Designing an antibody Fv against a bat CEACAM21-like protein

The surface this antibody covers is a patch of strands and loops, rich in charged side chains, on carcinoembryonic antigen-related cell adhesion molecule 21-like from Phyllostomus. All structures and binding outcomes here are computed, and none has been measured.

The target sequence, possibly a single domain, is: MKHSGIYTVLVQLQGCQKMIACGQLTVYPLMRAPTLLASNTTVTENKDAVVLTCYTNSHDIQWFFKGRSLMLTERMELSRDRRNLTIYPVLREDSGDYQCKAFNPMCSAISASLALDVKFE

The starting Fv is: VH: QVKLQQSGAEFVKAGASVKLSCKTSGYTSTSSFLHWVKQSPGQGLEWIGEISINIDYTNYNQKFKGKATLTVDKSSSTAYMHLNSLTSEDSAVYYCTSRGDYDDSWGQGTTVTVSS VL: DIELTQSPLSLPVSLGDQASISCTSSQSLLSSPGRRTVHWYLQKPGQSPKLLIYTTSNLASGVPDRFSGSGSGTDFTLKISRVEAADLGIYFCSQTRKLKETFGGGTKLEIK

Computed backbone of the complex, before any changes:
């Protein structure tokens, strides 16, 4: 067959937005869950920095802390490409589960949780 | 190779509102975050905010909260900026821009001229 | 807010000269472990700004290596080893912290 012309496509994948398209077919690669790593998962309050890195081929990244969209504090910085989150100095309220979520126009995939443990006196 | 096509010049009276558009095309390997930047007469640049086409996310410069509202139409890959209660200080060129890993794409700019 | 002050406001040059443009921030842009977020743009007459250098010293795609960026703390510098006609225009520095961007006031690179 012919692969040109007008097509109507319904796509429903896990973690993907339902899409209905007429016209030119656009194919996106399968979305792999990102890998989230930390420079150190156990750090000391008021002393240490931590860098969390989201490994993904996607250019659209959203960060989560304790299941909610991450709100940047004065101690946090995201890199230009949003792949690196730096926290300095760490505080006890930074303890918890972090995730990054990668997107393309059809799909999203979320990383495994990374637990940050901030030690204090 | 993202191309950003902005809407045409606006000539409006003080107190009116305007809605500017930024249509993306060729979007394949860059972020879907679109930024809006104001360039005032005398060449000053101010970041207004950012919005994602693919993520439910908007981030504003505090100075522009209440002045600018950013929205998207995902089906048309078009971002919009609504400017309300226009004054002469809002007369500027407004850019949308998309950031790639190693470069930026910028729209051609939309000139807004506010008359009394 | 972080303010960026550029110097000079106007830089007259001859083609082939070395040029140096300064950008000074009101607050240090270092963070531990030593991150920098200054970027440089060129805007030619009638055109949109174009990224030249990101994250202080990295050349953007297609930017020739006669451009270089450096700096730390509050003081950042863009250098052009040999100015060409295509380099004329207005240079802006910018910084991003907590995803909020601010721009310097610009430096016009022009022929003497």
């Amino acid at each position: 067959m012919k692969h040109s012309g007008i097509y109507t496509v319904l796509v429903q994948l896990q973690g993907c937005q339902k899409m209905i398209a007429c016209g030119q077919l656009t194919v996106y690669p399968l979305m792999r869950a990102p890998t989230l790593l930390a420079s150190n998962t156990t750090v000391t309050e008021n002393k240490d920095a931590v860098v969390l890195t989201c490994y993904t081929n996607s250019h659209d990244i959203q960060w989560f802390f304790k299941g909610r969209s991450l709100m940047l504090t004065e101690r946090m910085e995201l890199s230009r490409d949003r792949r690196n989150l730096t926290i300095y100095p760490v505080l006890r309220e930074d303890s918890g589960d972090y995730q990054c979520k990668a997107f393309n126009p059809m799909c999203s995939a979320i990383s495994a949780s990374l637990a940050l443990d901030v030690k204090f006196e | 190779q993202v191309k950003l096509q902005q809407s045409g010049a606006e000539f409006v009276k003080a107190g009116a509102s305007v809605k500017l558009s930024c249509k993306t095309s060729g979007y394949t390997s860059t972020s879907s975050f679109l930024h809006w930047v104001k360039q005032s007469p005398g060449q000053g640049l101010e970041w207004i905010g950012e919005i994602s086409i693919n993520i439910d996310y908007t981030n504003y410069n505090q100075k522009f909260k209440g002045k600018a509202t950013l929205t998207v139409d995902k089906s048309s890959s078009t971002a919009y900026m609504h400017l309300n209660s226009l004054t002469s200080e809002d007369s500027a060129v407004y850019y949308c821009t998309s950031r790639g890993d190693y470069d930026d794409s910028w729209g051609q700019g939309t000139t807004v001229t506010v008359s009394s | 807010d972080i303010e960026l002050t550029q110097s000079p406001l106007s830089l007259p040059v001859s083609l082939g000269d070395q040029a140096s443009i300064s950008c000074t921030s009101s607050q240090s842009l270092l963070s531990s472990p030593g991150r920098r977020t200054v970027h440089w743009y060129l805007q030619k007459p009638g055109q949109s700004p174009k990224l030249l250098i990101y994250t202080t010293s990295n050349l953007a795609s297609g930017v020739p290596d006669r451009f270089s960026g450096s700096g730390s703390g509050t003081d950042f510098t863009l250098k052009i080893s040999r100015v060409e006609a295509a380099d004329l225009g207005i240079y802006f520095c910018s910084q991003t912290r907590k995803l909020k961007e601010t721009f310097g006031g610009g430096t016009k690179l022009e022929i003497k």

Numbering runs sequentially along each chain. Antibody residues are marked VH or VL, and unmarked residues are the target's. Each mutant is built on and compared with the incumbent, the best design so far.

True or false: VH Y27W/I55M is predicted to cost some binding. False; binding is retained, but the incumbent stays. In CDR-H1, VH Trp27 reaches Pro105, where tyrosine had no steady contact. In CDR-H2, VH Met55 keeps isoleucine's packing against Asp60 and Phe103 but loses Gln62, and VH Asp101 loses its salt bridge to Arg83. Gains and losses may cancel.

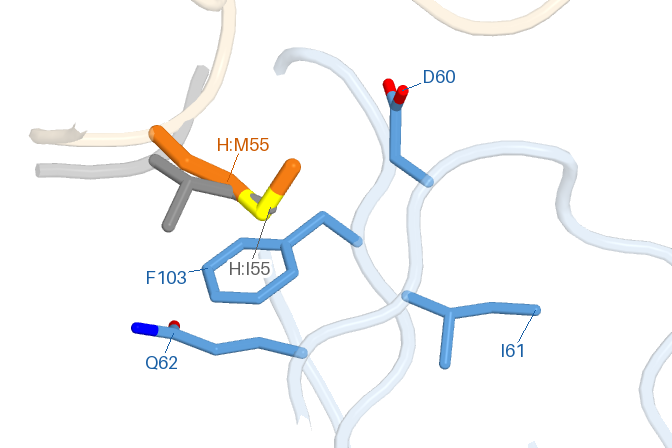
VH I55M beside Asp60, Gln62 and Phe103, with the old side chain gray, the new orange and target residues blue. In every panel, a dashed line is a polar contact in that particular model; the description keeps to bonds found in a majority of the models.

Tell me plainly, does VH S29R with VL R97N help or harm predicted binding? It harms it. VH position 29 hydrogen-bonds to His59 through its backbone with either side chain. In CDR-L3, VL Arg97 grazes Glu74, whereas asparagine makes no steady contact, and VL Lys98 loses Thr73. Removing a positive charge near a glutamate may contribute.

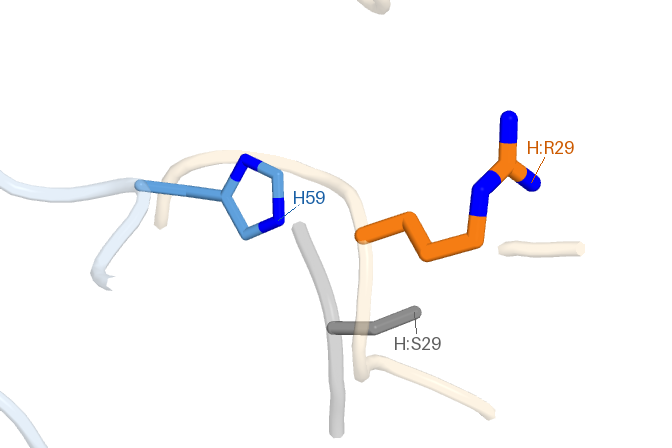
VH S29R beside His59.

Could you let me know whether VH S32N with VL S32W tends to improve or spoil modelled binding? It spoils it badly, leaving no reliable bound structure. VH Ser32 had held Asp60 with both backbone and side-chain hydrogen bonds, and VL Ser32 in CDR-L1 had rested against Tyr88. Either larger residue might crowd its site.

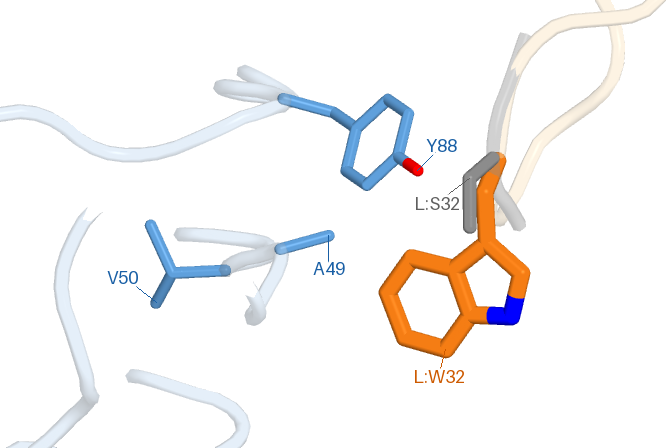
VL S32W near Ala49, Val50 and Tyr88.

Is VH S32V with VL S31N likely to strengthen binding? No, it is predicted to weaken it. Valine has no hydroxyl and only brushes His59 and Asp60, losing both of serine's hydrogen bonds, although VH Phe33 now meets Asp60. VL position 31 has no steady contact before or after, so the lost bonds are the likelier cause.

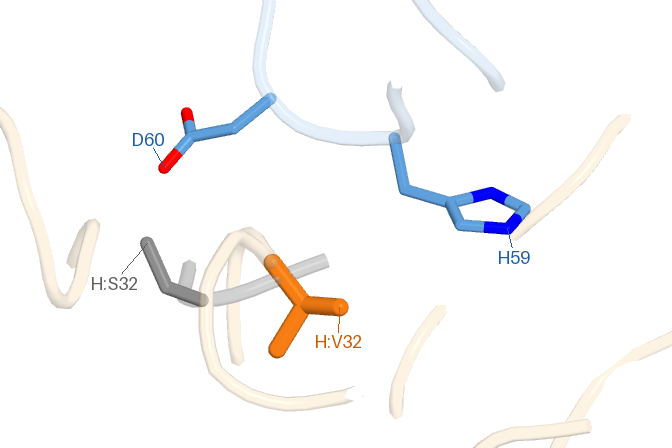
VH S32V beside His59 and Asp60.

True or false: the VH D104E and VL K98L mutant is expected to bind less tightly than the incumbent. False; they are roughly equal, and the incumbent stays. In CDR-H3, the longer VH Glu104 preserves the salt bridge to Arg80 and adds packing. VL Leu98 still touches Glu74 but gives up lysine's salt bridge there and its contacts with Leu72 and Thr73. That bridge looks dispensable, unless the added packing compensates.

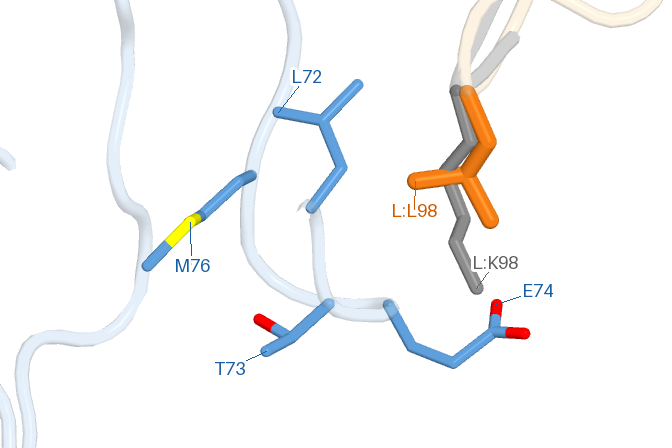
VL K98L near Leu72, Thr73, Glu74 and Met76.

True or false: VH F33Y with VL T37Q would cost some computed binding. True, binding is lost. VH Tyr33 keeps phenylalanine's packing on Arg82 and adds a hydrogen bond to the Ile61 backbone. VL Gln37 skims residues 77 to 80, where threonine skimmed only Glu77. VL Leu51 gains Arg80, but VH Ile55 loses Asp60 and VL Lys98 loses Thr73. The longer glutamine may nudge the interface aside.

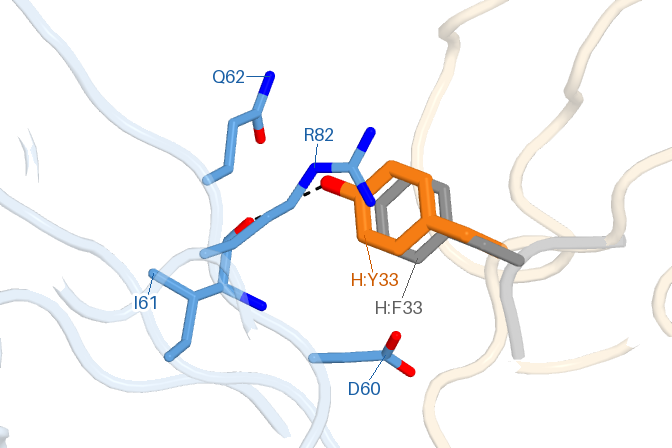
VH F33Y near Asp60, Ile61 and Arg82.

Put plainly, does VH S31K/N54L/G100Y help or harm in the prediction? It harms greatly, and no dependable complex emerges. VH Ser31 and VH Asn54 had both hydrogen-bonded to Asp60, while touching His59 and Pro105 respectively. Leucine cannot supply that side-chain bond, and tyrosine adds bulk where VH Gly100 grazed Arg80. Any of the three could be responsible.

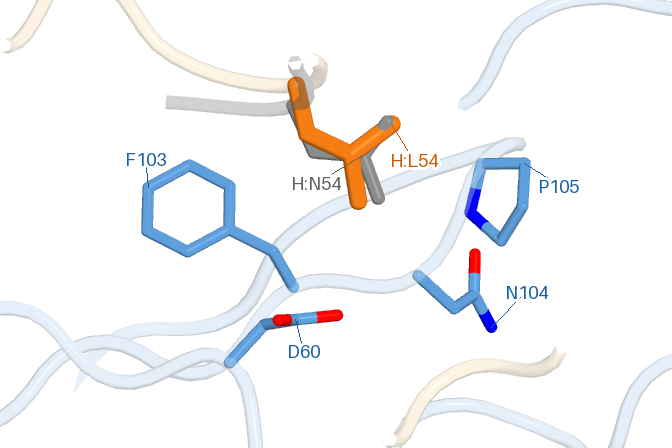
VH N54L near Asp60, Phe103 and Pro105.

Would you say VH I55S/D56H with VL L99I improves or spoils predicted binding? It spoils it severely, with no trustworthy placement on the target. Serine is probably too small to reproduce the packing of VH Ile55 on Asp60, Gln62 and Phe103. Isoleucine branches differently from VL Leu99, which lay against Leu72, Leu78 and Arg82. VH Asp56 had no steady contact to lose.

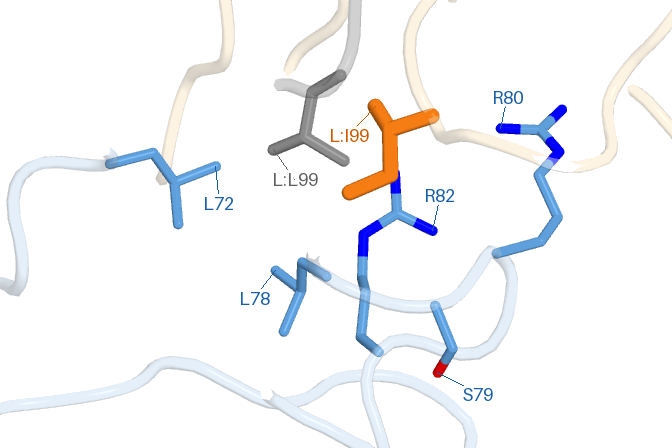
VL L99I near Leu72, Leu78 and Arg82.

Is VH N54H/D104V likely to strengthen binding? No, predicted binding is far weaker, and the model cannot settle on a complex. A ring replaces the amide that bonded to Asp60, and valine cannot pair with Arg80 as aspartate did. Two polar anchors are disturbed together, so neither can be singled out.

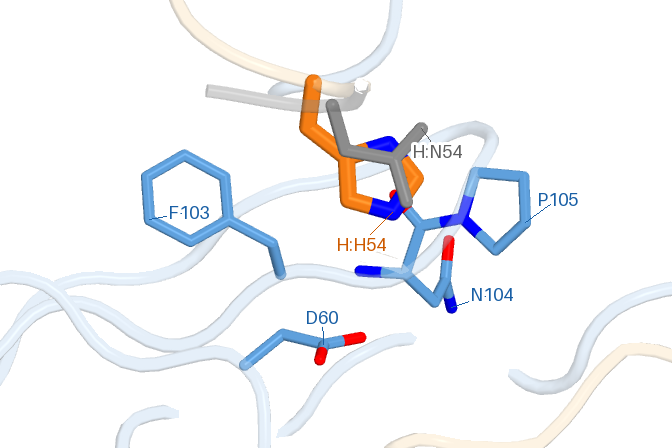
VH N54H near Asp60, Phe103 and Pro105.

True or false: VH T30E/G100D binds less tightly than the incumbent in the model. True, much less tightly. VH Glu30 loses threonine's light touch on His59, and VH Asp100 merely brushes His59 and Arg80. VH Ser29 and VH Ser31 let go of His59, and VH Ser32 loses its backbone bond to Asp60. Added negative charge near Asp60 may push CDR-H1 away.

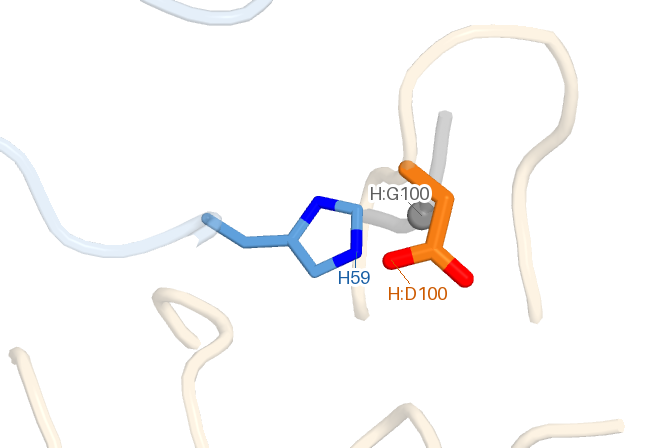
VH G100D near His59.

True or false: VH F33Y/D101E with VL K98G is expected to sacrifice some binding. False; it gains binding and becomes the incumbent. VL Gly98 trades lysine's packing and salt bridge for a backbone-to-backbone hydrogen bond with Met76, perhaps by letting the loop approach more closely. VH Tyr33 again bonds to Ile61. VH Glu101 leaves Arg83 for Asp81, an unpromising like-charge neighbour.

New hydrogen bonds join VH Gly100 to Arg80 and VL Thr37 to Glu77, and VL Arg97 packs against Glu74, while VH Ser31 loses His59 and VH Ile55 loses Asp60. Since F33Y also appeared in a weaker mutant, the combination seems to matter.

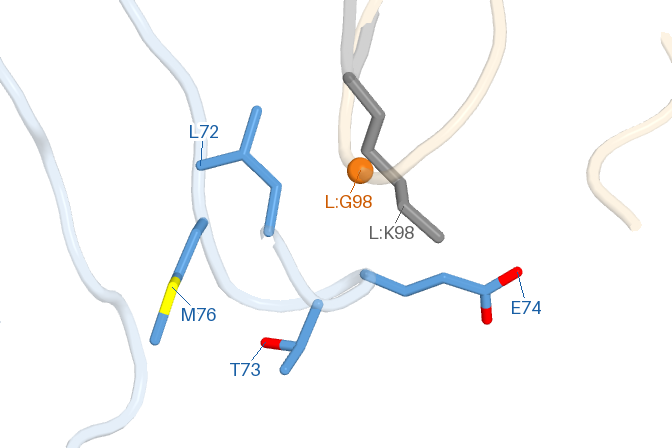
VL K98G near Leu72, Thr73, Glu74 and Met76.

Tell me plainly whether VH Y33W with VL S31L helps or harms computed binding. It helps, and both replacements are kept. VH Trp33 gives up the Ile61 bond but keeps a ring against Arg82. VL Leu31 packs on Glu77 and Thr86, where serine only grazed Tyr88. VL Arg97 gains Glu77 and VL Gly98 adds a backbone bond to Thr73, though VL Leu99 loses Leu72. Better packing plausibly outweighs the losses.

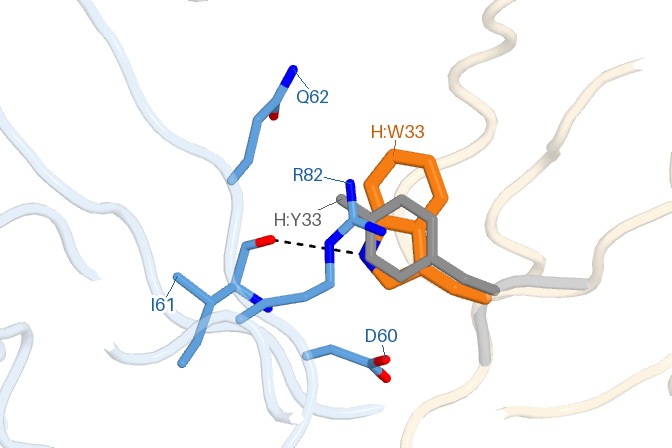
VH Y33W near Asp60, Ile61 and Arg82.

Could you tell me whether VH I55L with VL S32R tends to improve or spoil modelled binding? It spoils it greatly. VH Leu55 keeps Phe103 but loses Gln62, and the framework residue VH Lys74 loses its hold on Pro105. VL Arg32 presses on Ala49 and Tyr88, which serine only brushed. Methionine at VH position 55 lost Gln62 without an overall penalty, so the bulky arginine may share the blame.

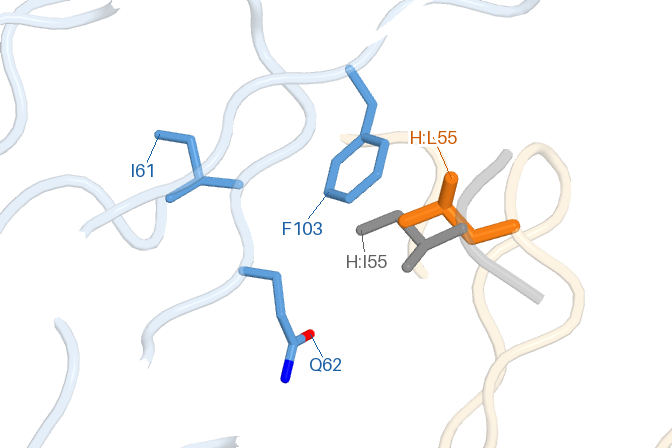
VH I55L near Ile61, Gln62 and Phe103.

Is VH S32G with VL P33N/G98L likely to strengthen binding? No, the prediction is much weaker. VH Gly32 keeps only the backbone bond to Asp60, and VH Ser31 loses its bond too, although VH Ser52 and VH Asn54 gain bonds there. VL Leu98 exchanges glycine's two backbone bonds for packing on Leu72, Thr73 and Glu74. VL Asn33 grazes Ala49, Thr86 and Tyr88, where proline had no steady contact, and VH Lys74 releases Pro105. The new contacts apparently cannot replace the old.

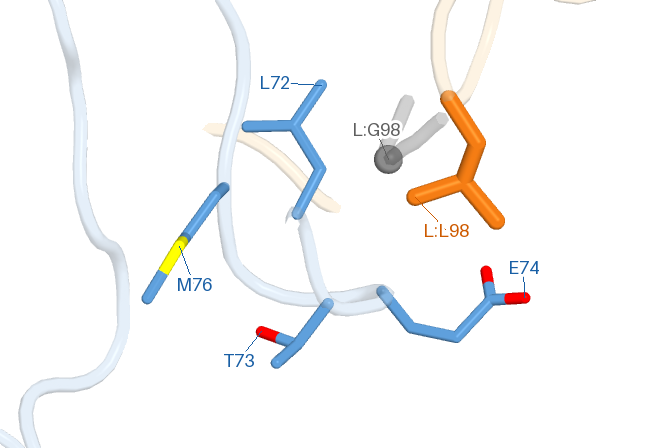
VL G98L near Leu72, Thr73, Glu74 and Met76.

True or false: VH S29N/D104Q is predicted to bind less tightly than the incumbent. False; it binds more tightly and takes over. VH Asn29 loses the backbone bond to His59 and only skims it. VH Gln104 replaces the Arg80 salt bridge with a hydrogen bond, and the VH Asp103 backbone adds another. Arg80 thus seems content with neutral partners, though neither replacement is tried alone.

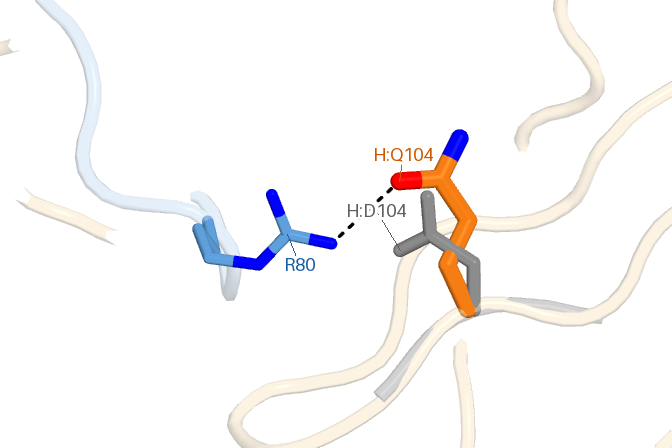
VH D104Q beside Arg80.

This mutant is the best overall, with a confidently modelled interface and predicted binding far better than at the start. It carries VH S29N/F33W/D101E/D104Q and VL S31L/K98G.

Its sequence is: VH: QVKLQQSGAEFVKAGASVKLSCKTSGYTNTSSWLHWVKQSPGQGLEWIGEISINIDYTNYNQKFKGKATLTVDKSSSTAYMHLNSLTSEDSAVYYCTSRGEYDQSWGQGTTVTVSS VL: DIELTQSPLSLPVSLGDQASISCTSSQSLLLSPGRRTVHWYLQKPGQSPKLLIYTTSNLASGVPDRFSGSGSGTDFTLKISRVEAADLGIYFCSQTRGLKETFGGGTKLEIK

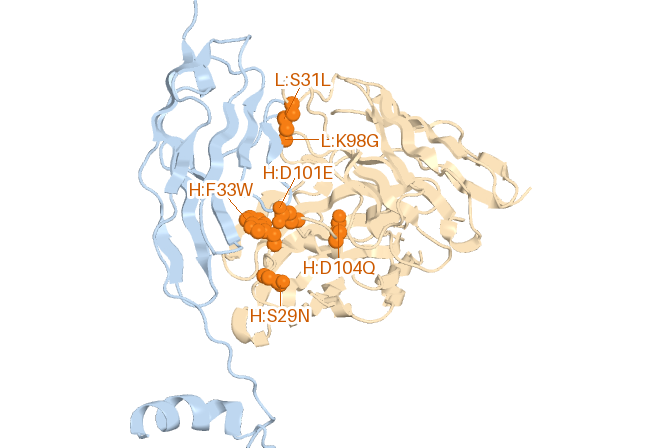
The final complex, with the target pale blue, the antibody pale orange and changed side chains as orange spheres.

What does this target want from a binder? The predictions favor small polar hydrogen-bond donors for Asp60, namely VH Ser32 and VH Asn54, with hydrophobic VH Ile55 against Gln62 and Phe103. Arg82 takes an aromatic ring at VH position 33 and a salt bridge from VH Glu50. Arg80 takes hydrogen bonds from the CDR-H3 backbone and a polar side chain at VH position 104. Along the Thr73 to Glu77 stretch, the predictions favor VL Gly98 for backbone pairing, positively charged VL Arg97, hydrogen-bonding VL Thr37 and hydrophobic VL Leu31.

They disfavor replacing VH Ser32 or VH Asn54, enlarging VL Ser32 or VH Gly100, and adding acids near His59 and Asp60. Because every replacement came with others, these preferences remain inferences.